Substitutions in a nanobody against a Bacteroidales DNA methyltransferase repair protein

The surface this nanobody covers has an acidic helix at one edge, a stretch of exposed backbone and small side chains in the middle, and loops bearing aromatic residues at the other edge. It belongs to methylated-DNA--[protein]-cysteine S-methyltransferase from Bacteroidales, possibly a single domain of the full protein. All structures and binding outcomes described here come from computation, and none has been measured.

Target sequence: MSNQERQSRYKIIPITVDDEKNLTIRYDSFDSIYGHIFVAATDKGICYLGIGDEPEMLEELKKRFLNAVLVKQKNQMIKDAVTQVSNPNATTEITFHLKGTEFQLNVWDELLNTKVGETCSYMHIAEKIGRPKAVRAVASAIGQNPVTFLIPCHRIIRSDGTLGGYYWGLDIKKKILKHESTI

Starting nanobody sequence: EVQLQASGGGFVQPGGSLRLSCAASGSTFGIYAIGWFRQAPGKEREFVSAIRTSGRGKSYYADSVKGRFTISRDNSKNTVYLQMNSLRAEDTATYYCAPVYRNGLPDEYDYWGQGTQVTVSS

Residues are numbered sequentially along each chain, without an antibody numbering scheme. At the start, the binder's CDR1 and CDR2 reach the acidic helix, CDR3 lies across the middle, and several binder residues gather around the target's W168 and Y166. Each round makes one substitution in the parent sequence, the best design so far, and is judged against it.

The first round tests N103G in CDR3. In this variant, predicted recognition of the target is much poorer. The binder's N103 hydrogen bonds to the target's T148 and to the backbone of G143 and N145, while resting against C153. Glycine has no side chain to make those bonds, and the variant yields no reliable model of the complex. The amide probably helps anchor the loop, although the added flexibility of glycine could also matter.

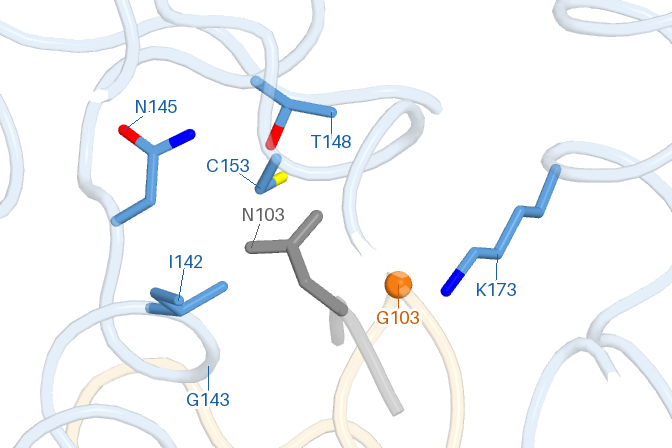
Close-up of N103G near target residues G143, N145, T148 and C153, with the old side chain in gray, the new one in orange and the target in blue. Throughout, dashed lines are the polar contacts of just the one model drawn; the discussion ignores those that don't recur across predictions.

Introducing Y32K in CDR1 is expected to raise binding. The tyrosine lay against the target's W168, whereas the lysine only grazes G169. The gains appear nearby, where the binder's F29 now meets the target's E60 and P146 and forms a backbone hydrogen bond to Q144, though framework residue F37 loses contact with Y166. Removing the ring may let CDR1 settle more closely, since the lysine itself contributes little direct contact. Y32K enters the parent sequence.

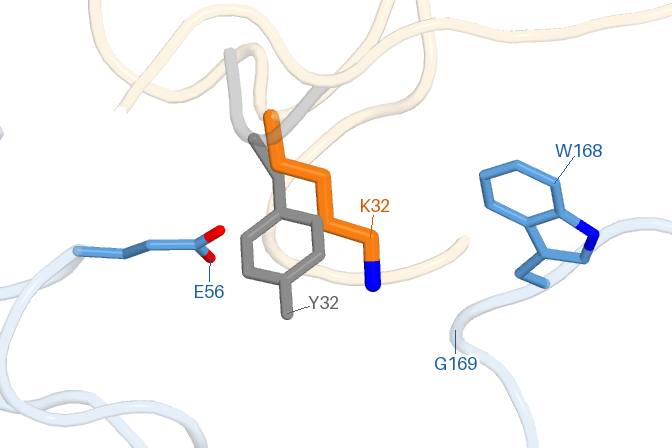
Close-up of Y32K with target residues E56, W168 and G169.

If N103F is applied to this new parent, predicted binding goes down. The phenyl ring still touches the target's T148 and C153 and reaches H154, G169, I172 and K173, but the hydrogen bonds of the asparagine disappear. The binder also sits differently, and its R102 loses contact with the target's Y48 and L49. Added nonpolar contact seems a poor exchange for well-placed polar bonds, and N103 stays.

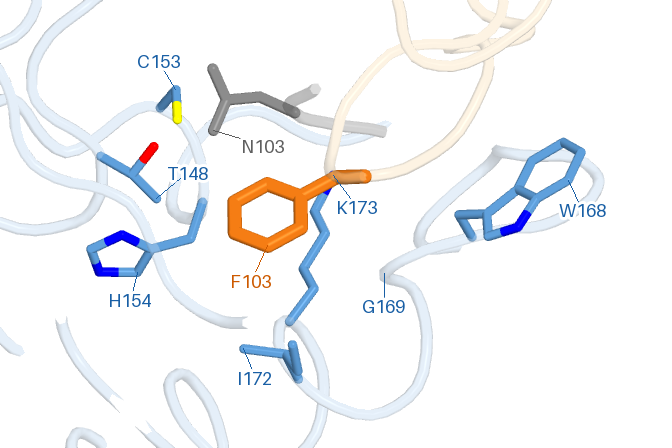
Close-up of N103F with target residues T148, C153, H154, I172 and K173.

In the F29V variant, modelled recognition of the target is essentially intact. The CDR1 phenylalanine touches the target's Y48, E60, R64 and P146, while the smaller valine keeps only R64. The backbone hydrogen bonds from binder positions 29 and 30 also go, and the binder's S54 moves against E59. The contacts do not explain why these losses cost so little. With no gain, the parent keeps F29.

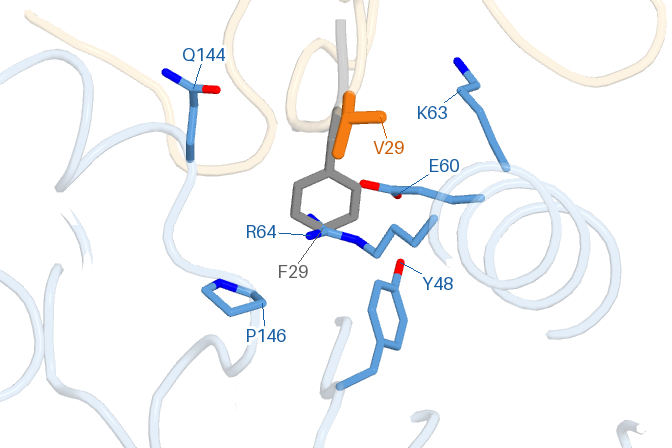
Close-up of F29V with target residues Y48, E60, R64, Q144 and P146.

Introducing N103Q is predicted to lower binding. Glutamine offers the same amide on a side chain one carbon longer. It preserves the hydrogen bonds to the target's T148 and N145, along with the backbone-to-backbone bond to G143, and it adds contact with I142. What it loses is the side-chain bond to the G143 backbone. Hydrogen bonds depend on distance and angle, so this site appears to select for the reach of asparagine as well as its chemistry.

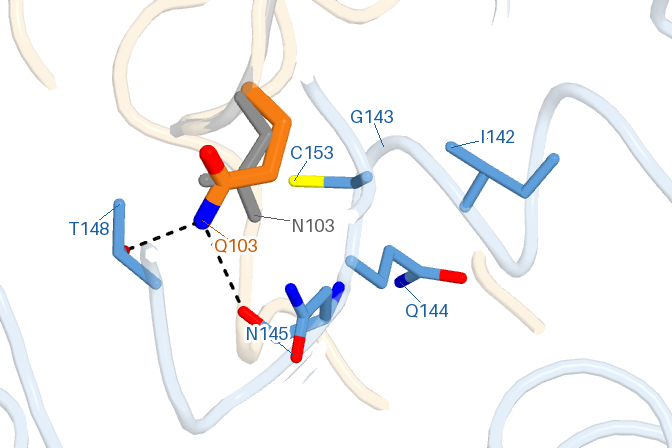
Close-up of N103Q with target residues I142, G143, N145, T148 and C153.

If S27H is applied to the binder, computed binding stays roughly flat. This CDR1 serine only brushes the target's Q144, and the histidine finds no consistent partner. The position seems too peripheral for the larger side chain to matter, and serine remains.

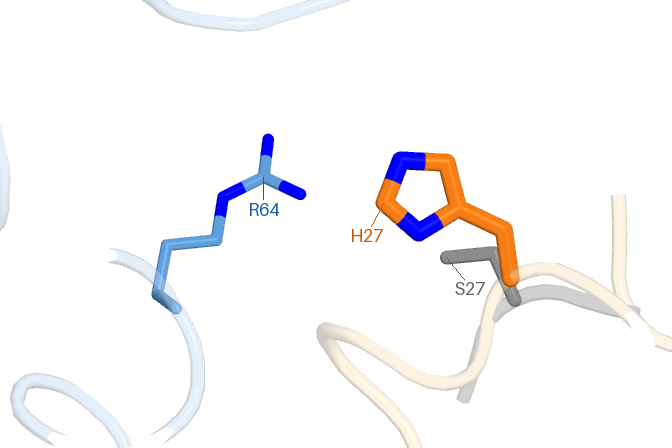
Close-up of S27H with target residue R64.

In the Y109F variant, recognition is predicted to be largely intact. The CDR3 tyrosine rests against the target's Y122, V135 and A139. Phenylalanine keeps that arrangement and adds contact with R136, including a backbone hydrogen bond. The ring apparently does the work on this mostly nonpolar patch, and the hydroxyl is dispensable. The parent sequence is unchanged.

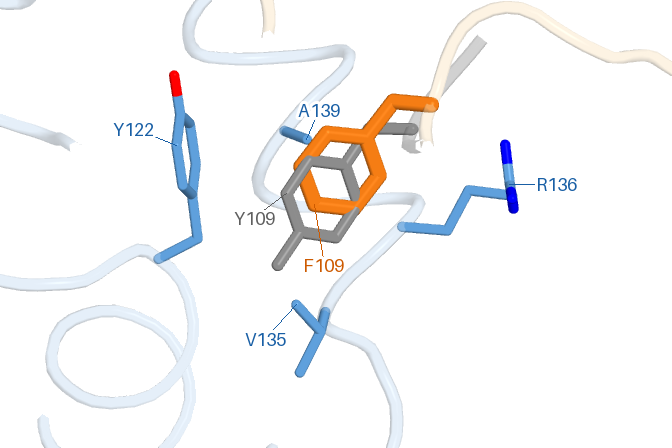
Close-up of Y109F with target residues Y122, V135, R136 and A139.

Introducing S54M in CDR2 raises predicted binding. Serine makes only glancing contact with the target's E56 and E59, while methionine extends along the helix to lie against E56, E59, E60 and K63. Although these residues are charged at their tips, their side chains have nonpolar stems. A long, flexible methionine can cover those stems, which plausibly accounts for the gain. S54M is carried forward alongside Y32K.

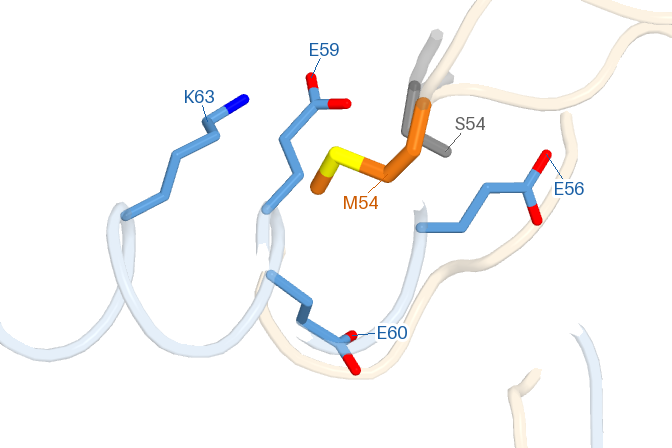
Close-up of S54M with target residues E56, E59, E60 and K63.

If N103F is applied now that M54 is present, modelled binding goes down. The ring again trades hydrogen bonds for contact with the target's H154, I172 and K173, and the binder is displaced. Its G104 gains a backbone bond to W168, but R102 loses its hold on Y48, L49 and P146. The improved CDR2 contact does not make room for this substitution.

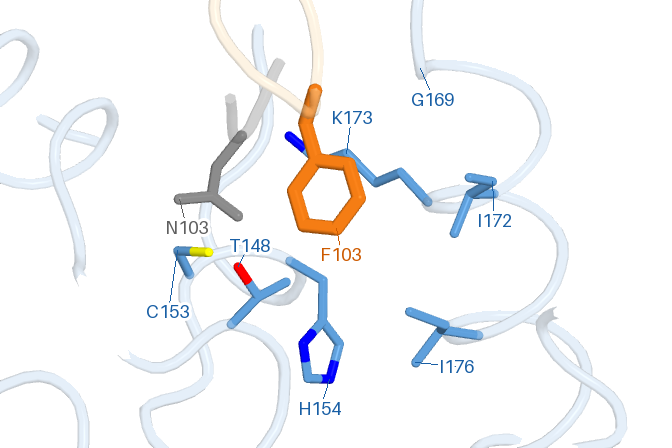
Close-up of N103F with target residues T148, C153, H154, I172 and K173.

In the V100L variant, expected recognition is about as good as the parent's. Valine and leucine at this CDR3 position both sit against the target's W168. The indole ring seems to accept either aliphatic partner, and the extra carbon reaches nothing new, so V100 is retained.

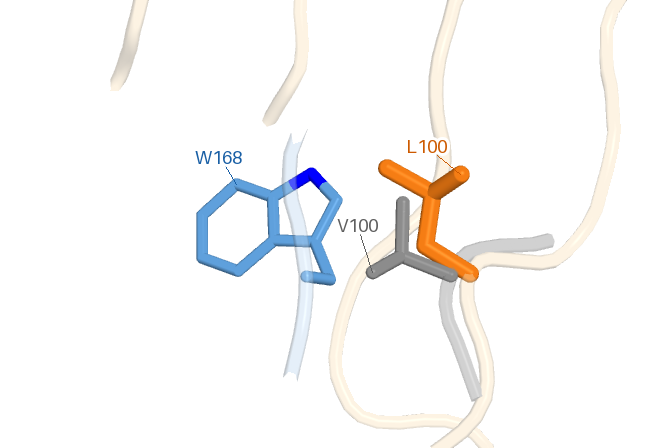
Close-up of V100L with target residue W168.

Introducing R102I in CDR3 is predicted to lower binding sharply. The binder's arginine forms a salt bridge with the target's E60, hydrogen bonds to Y48 and T148, and further bonds to the backbone of L49, N145 and P146. Isoleucine can supply none of these and instead touches T148 and I172. The binder moves, and its N103 loses its bonds to G143. A new salt bridge from the binder's K32 to E60 does not compensate, suggesting that pairing the charge is only part of the arginine's job.

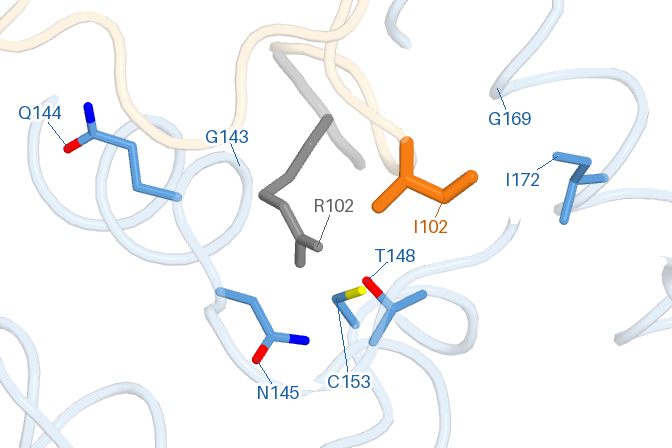
Close-up of R102I with target residues G143, N145, T148 and I172.

If R102W is applied instead, computed binding goes down steeply. Tryptophan finds a broad surface made of the target's I51, T148, C153, G169, I172 and I176, with a backbone bond to G169. However, the arginine's polar network is gone, the binder is repositioned, and its Y101 and N103 lose hydrogen bonds to S140 and G143, respectively. Bulk evidently cannot stand in for a guanidinium group, however extensive the new contacts look.

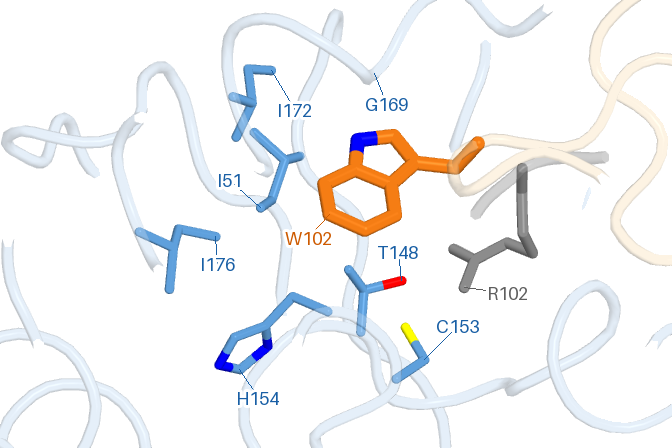
Close-up of R102W with target residues I51, T148, C153, I172 and I176.

In the R102N variant, predicted recognition is poorer. Asparagine can donate hydrogen bonds, but it is short and uncharged, and it only skims the target's I51, T148 and G169. Once more the binder changes position and its N103 comes away from G143. Polarity alone seems insufficient without the arginine's length and charge, so R102 stays.

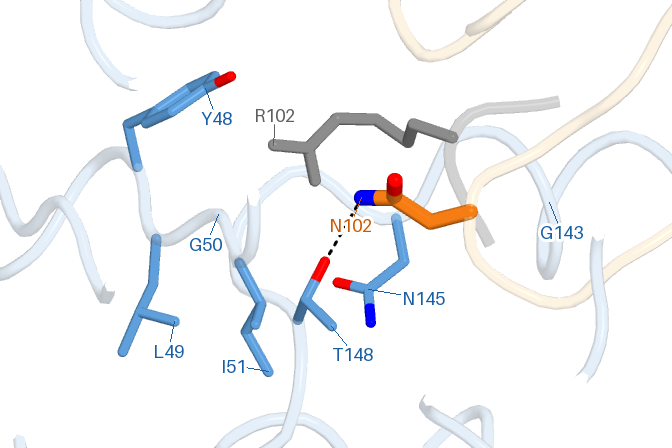
Close-up of R102N with target residues Y48, L49, I51 and T148.

Introducing L105I in CDR3 is expected to raise binding. Leucine touches the target's Y122, A139 and G143, whereas isoleucine keeps only A139, so the contacts do not explain the improvement. Isoleucine branches closer to the backbone and might favor a suitable loop shape, but that is conjecture. L105I joins Y32K and S54M in the parent sequence.

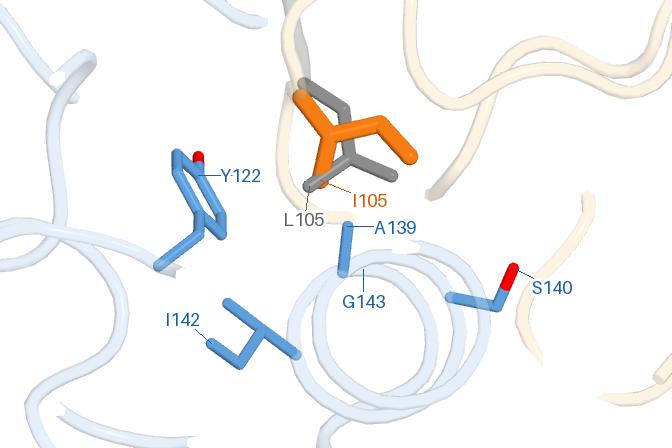
Close-up of L105I with target residues Y122, A139 and G143.

If N103F is applied to the parent carrying I105, predicted binding falls a long way. The ring again reaches the target's H154, G169, I172 and K173, and the binder's G104 again bonds to the W168 backbone. This time the binder holds its overall position. That points to the lost asparagine hydrogen bonds as a cost in themselves, even without displacement.

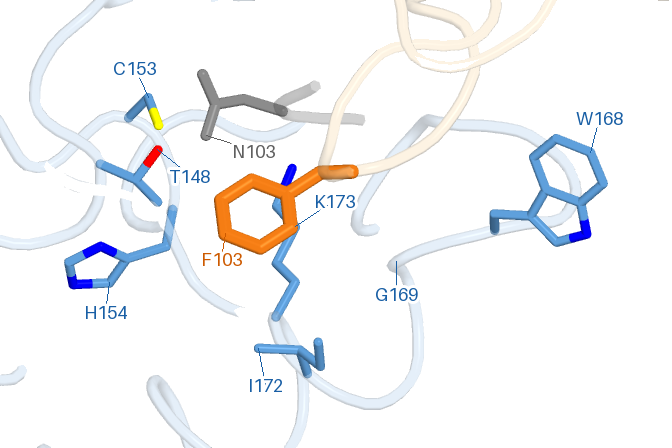
Close-up of N103F with target residues T148, C153, H154, W168 and K173.

In the R102N variant of this same parent, modelled recognition is much poorer. The asparagine makes only faint contact with the target's T148 and G169. As the binder shifts, its Y101 leaves S140 and its N103 loses the bonds to G143, while S27 gains a backbone bond to Q144. The recurring damage at N103 suggests that R102 helps hold its neighbor in place.

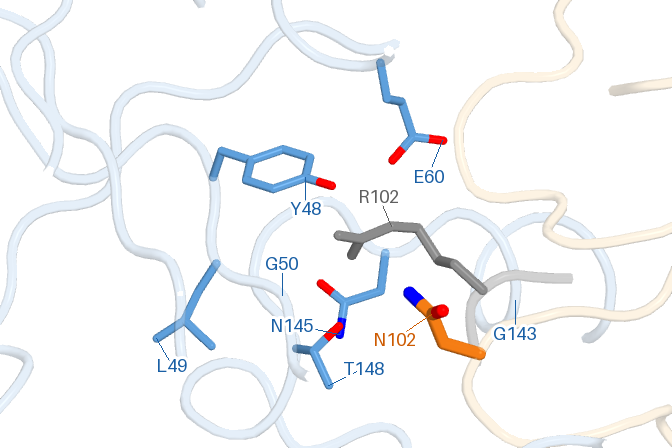
Close-up of R102N with target residues Y48, L49, E60, G143 and T148.

Introducing R102P greatly lowers predicted binding. Proline removes the group that bonded to the target's Y48, E60, T148 and nearby backbone, and it also restricts the loop's conformation. No dependable model of the complex emerges, so these two possible causes cannot be separated.

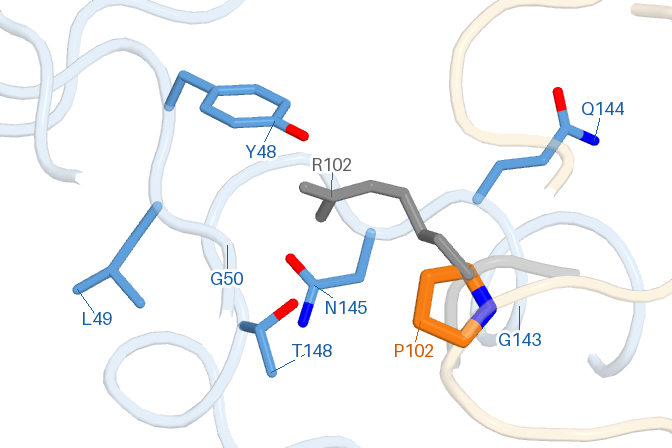
Close-up of R102P with target residues Y48, L49, N145 and T148.

If Y111Q is applied to the binder, expected binding stays nearly flat. In the current parent, this CDR3 tyrosine has only marginal contact with the target's R136, and the same is true of glutamine. The ring appears to contribute little here, and the substitution is not adopted.

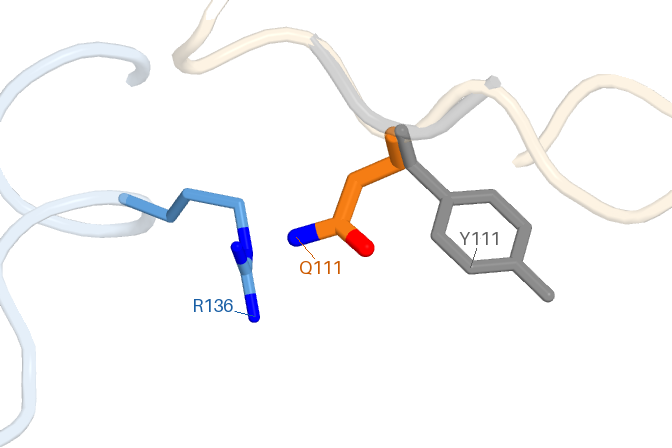
Close-up of Y111Q with target residue R136.

The best design overall carries Y32K/S54M/L105I. It is predicted to bind far better than the starting nanobody, and its interface is modelled with confidence.

Final nanobody sequence: EVQLQASGGGFVQPGGSLRLSCAASGSTFGIKAIGWFRQAPGKEREFVSAIRTMGRGKSYYADSVKGRFTISRDNSKNTVYLQMNSLRAEDTATYYCAPVYRNGIPDEYDYWGQGTQVTVSS

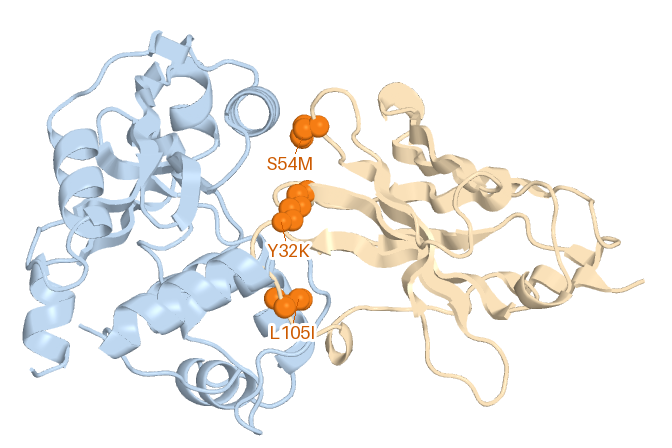
The whole final complex, with the target in pale blue, the binder in pale orange and the side chains that differ from the start as orange spheres.

Against this target, the predictions favor a binder built around a precise polar pair in CDR3. Position 102 needs arginine, whose long, charged side chain links the target's E60, Y48, T148 and exposed backbone. Position 103 needs asparagine, sized to bond with T148 and the backbone of G143 and N145. Every replacement tried at either position lowers predicted binding, so large rings, shortened side chains and even a longer amide are best avoided there.

Around that pair, the models favor methionine over serine at binder position 54 along the acidic helix, lysine over tyrosine at 32, and isoleucine over leucine at 105 beside the target's A139. Either valine or leucine serves at 100 against W168, and either tyrosine or phenylalanine at 109 against Y122, V135 and A139. The binder's salt bridges from R52 to E56 and from E108 to R158, and its framework contacts with Y166 and W168, are present in the best design but were not tested directly. Positions 27, 29 and 111 tolerate the substitutions tried, making them places where some variation is predicted to cost little.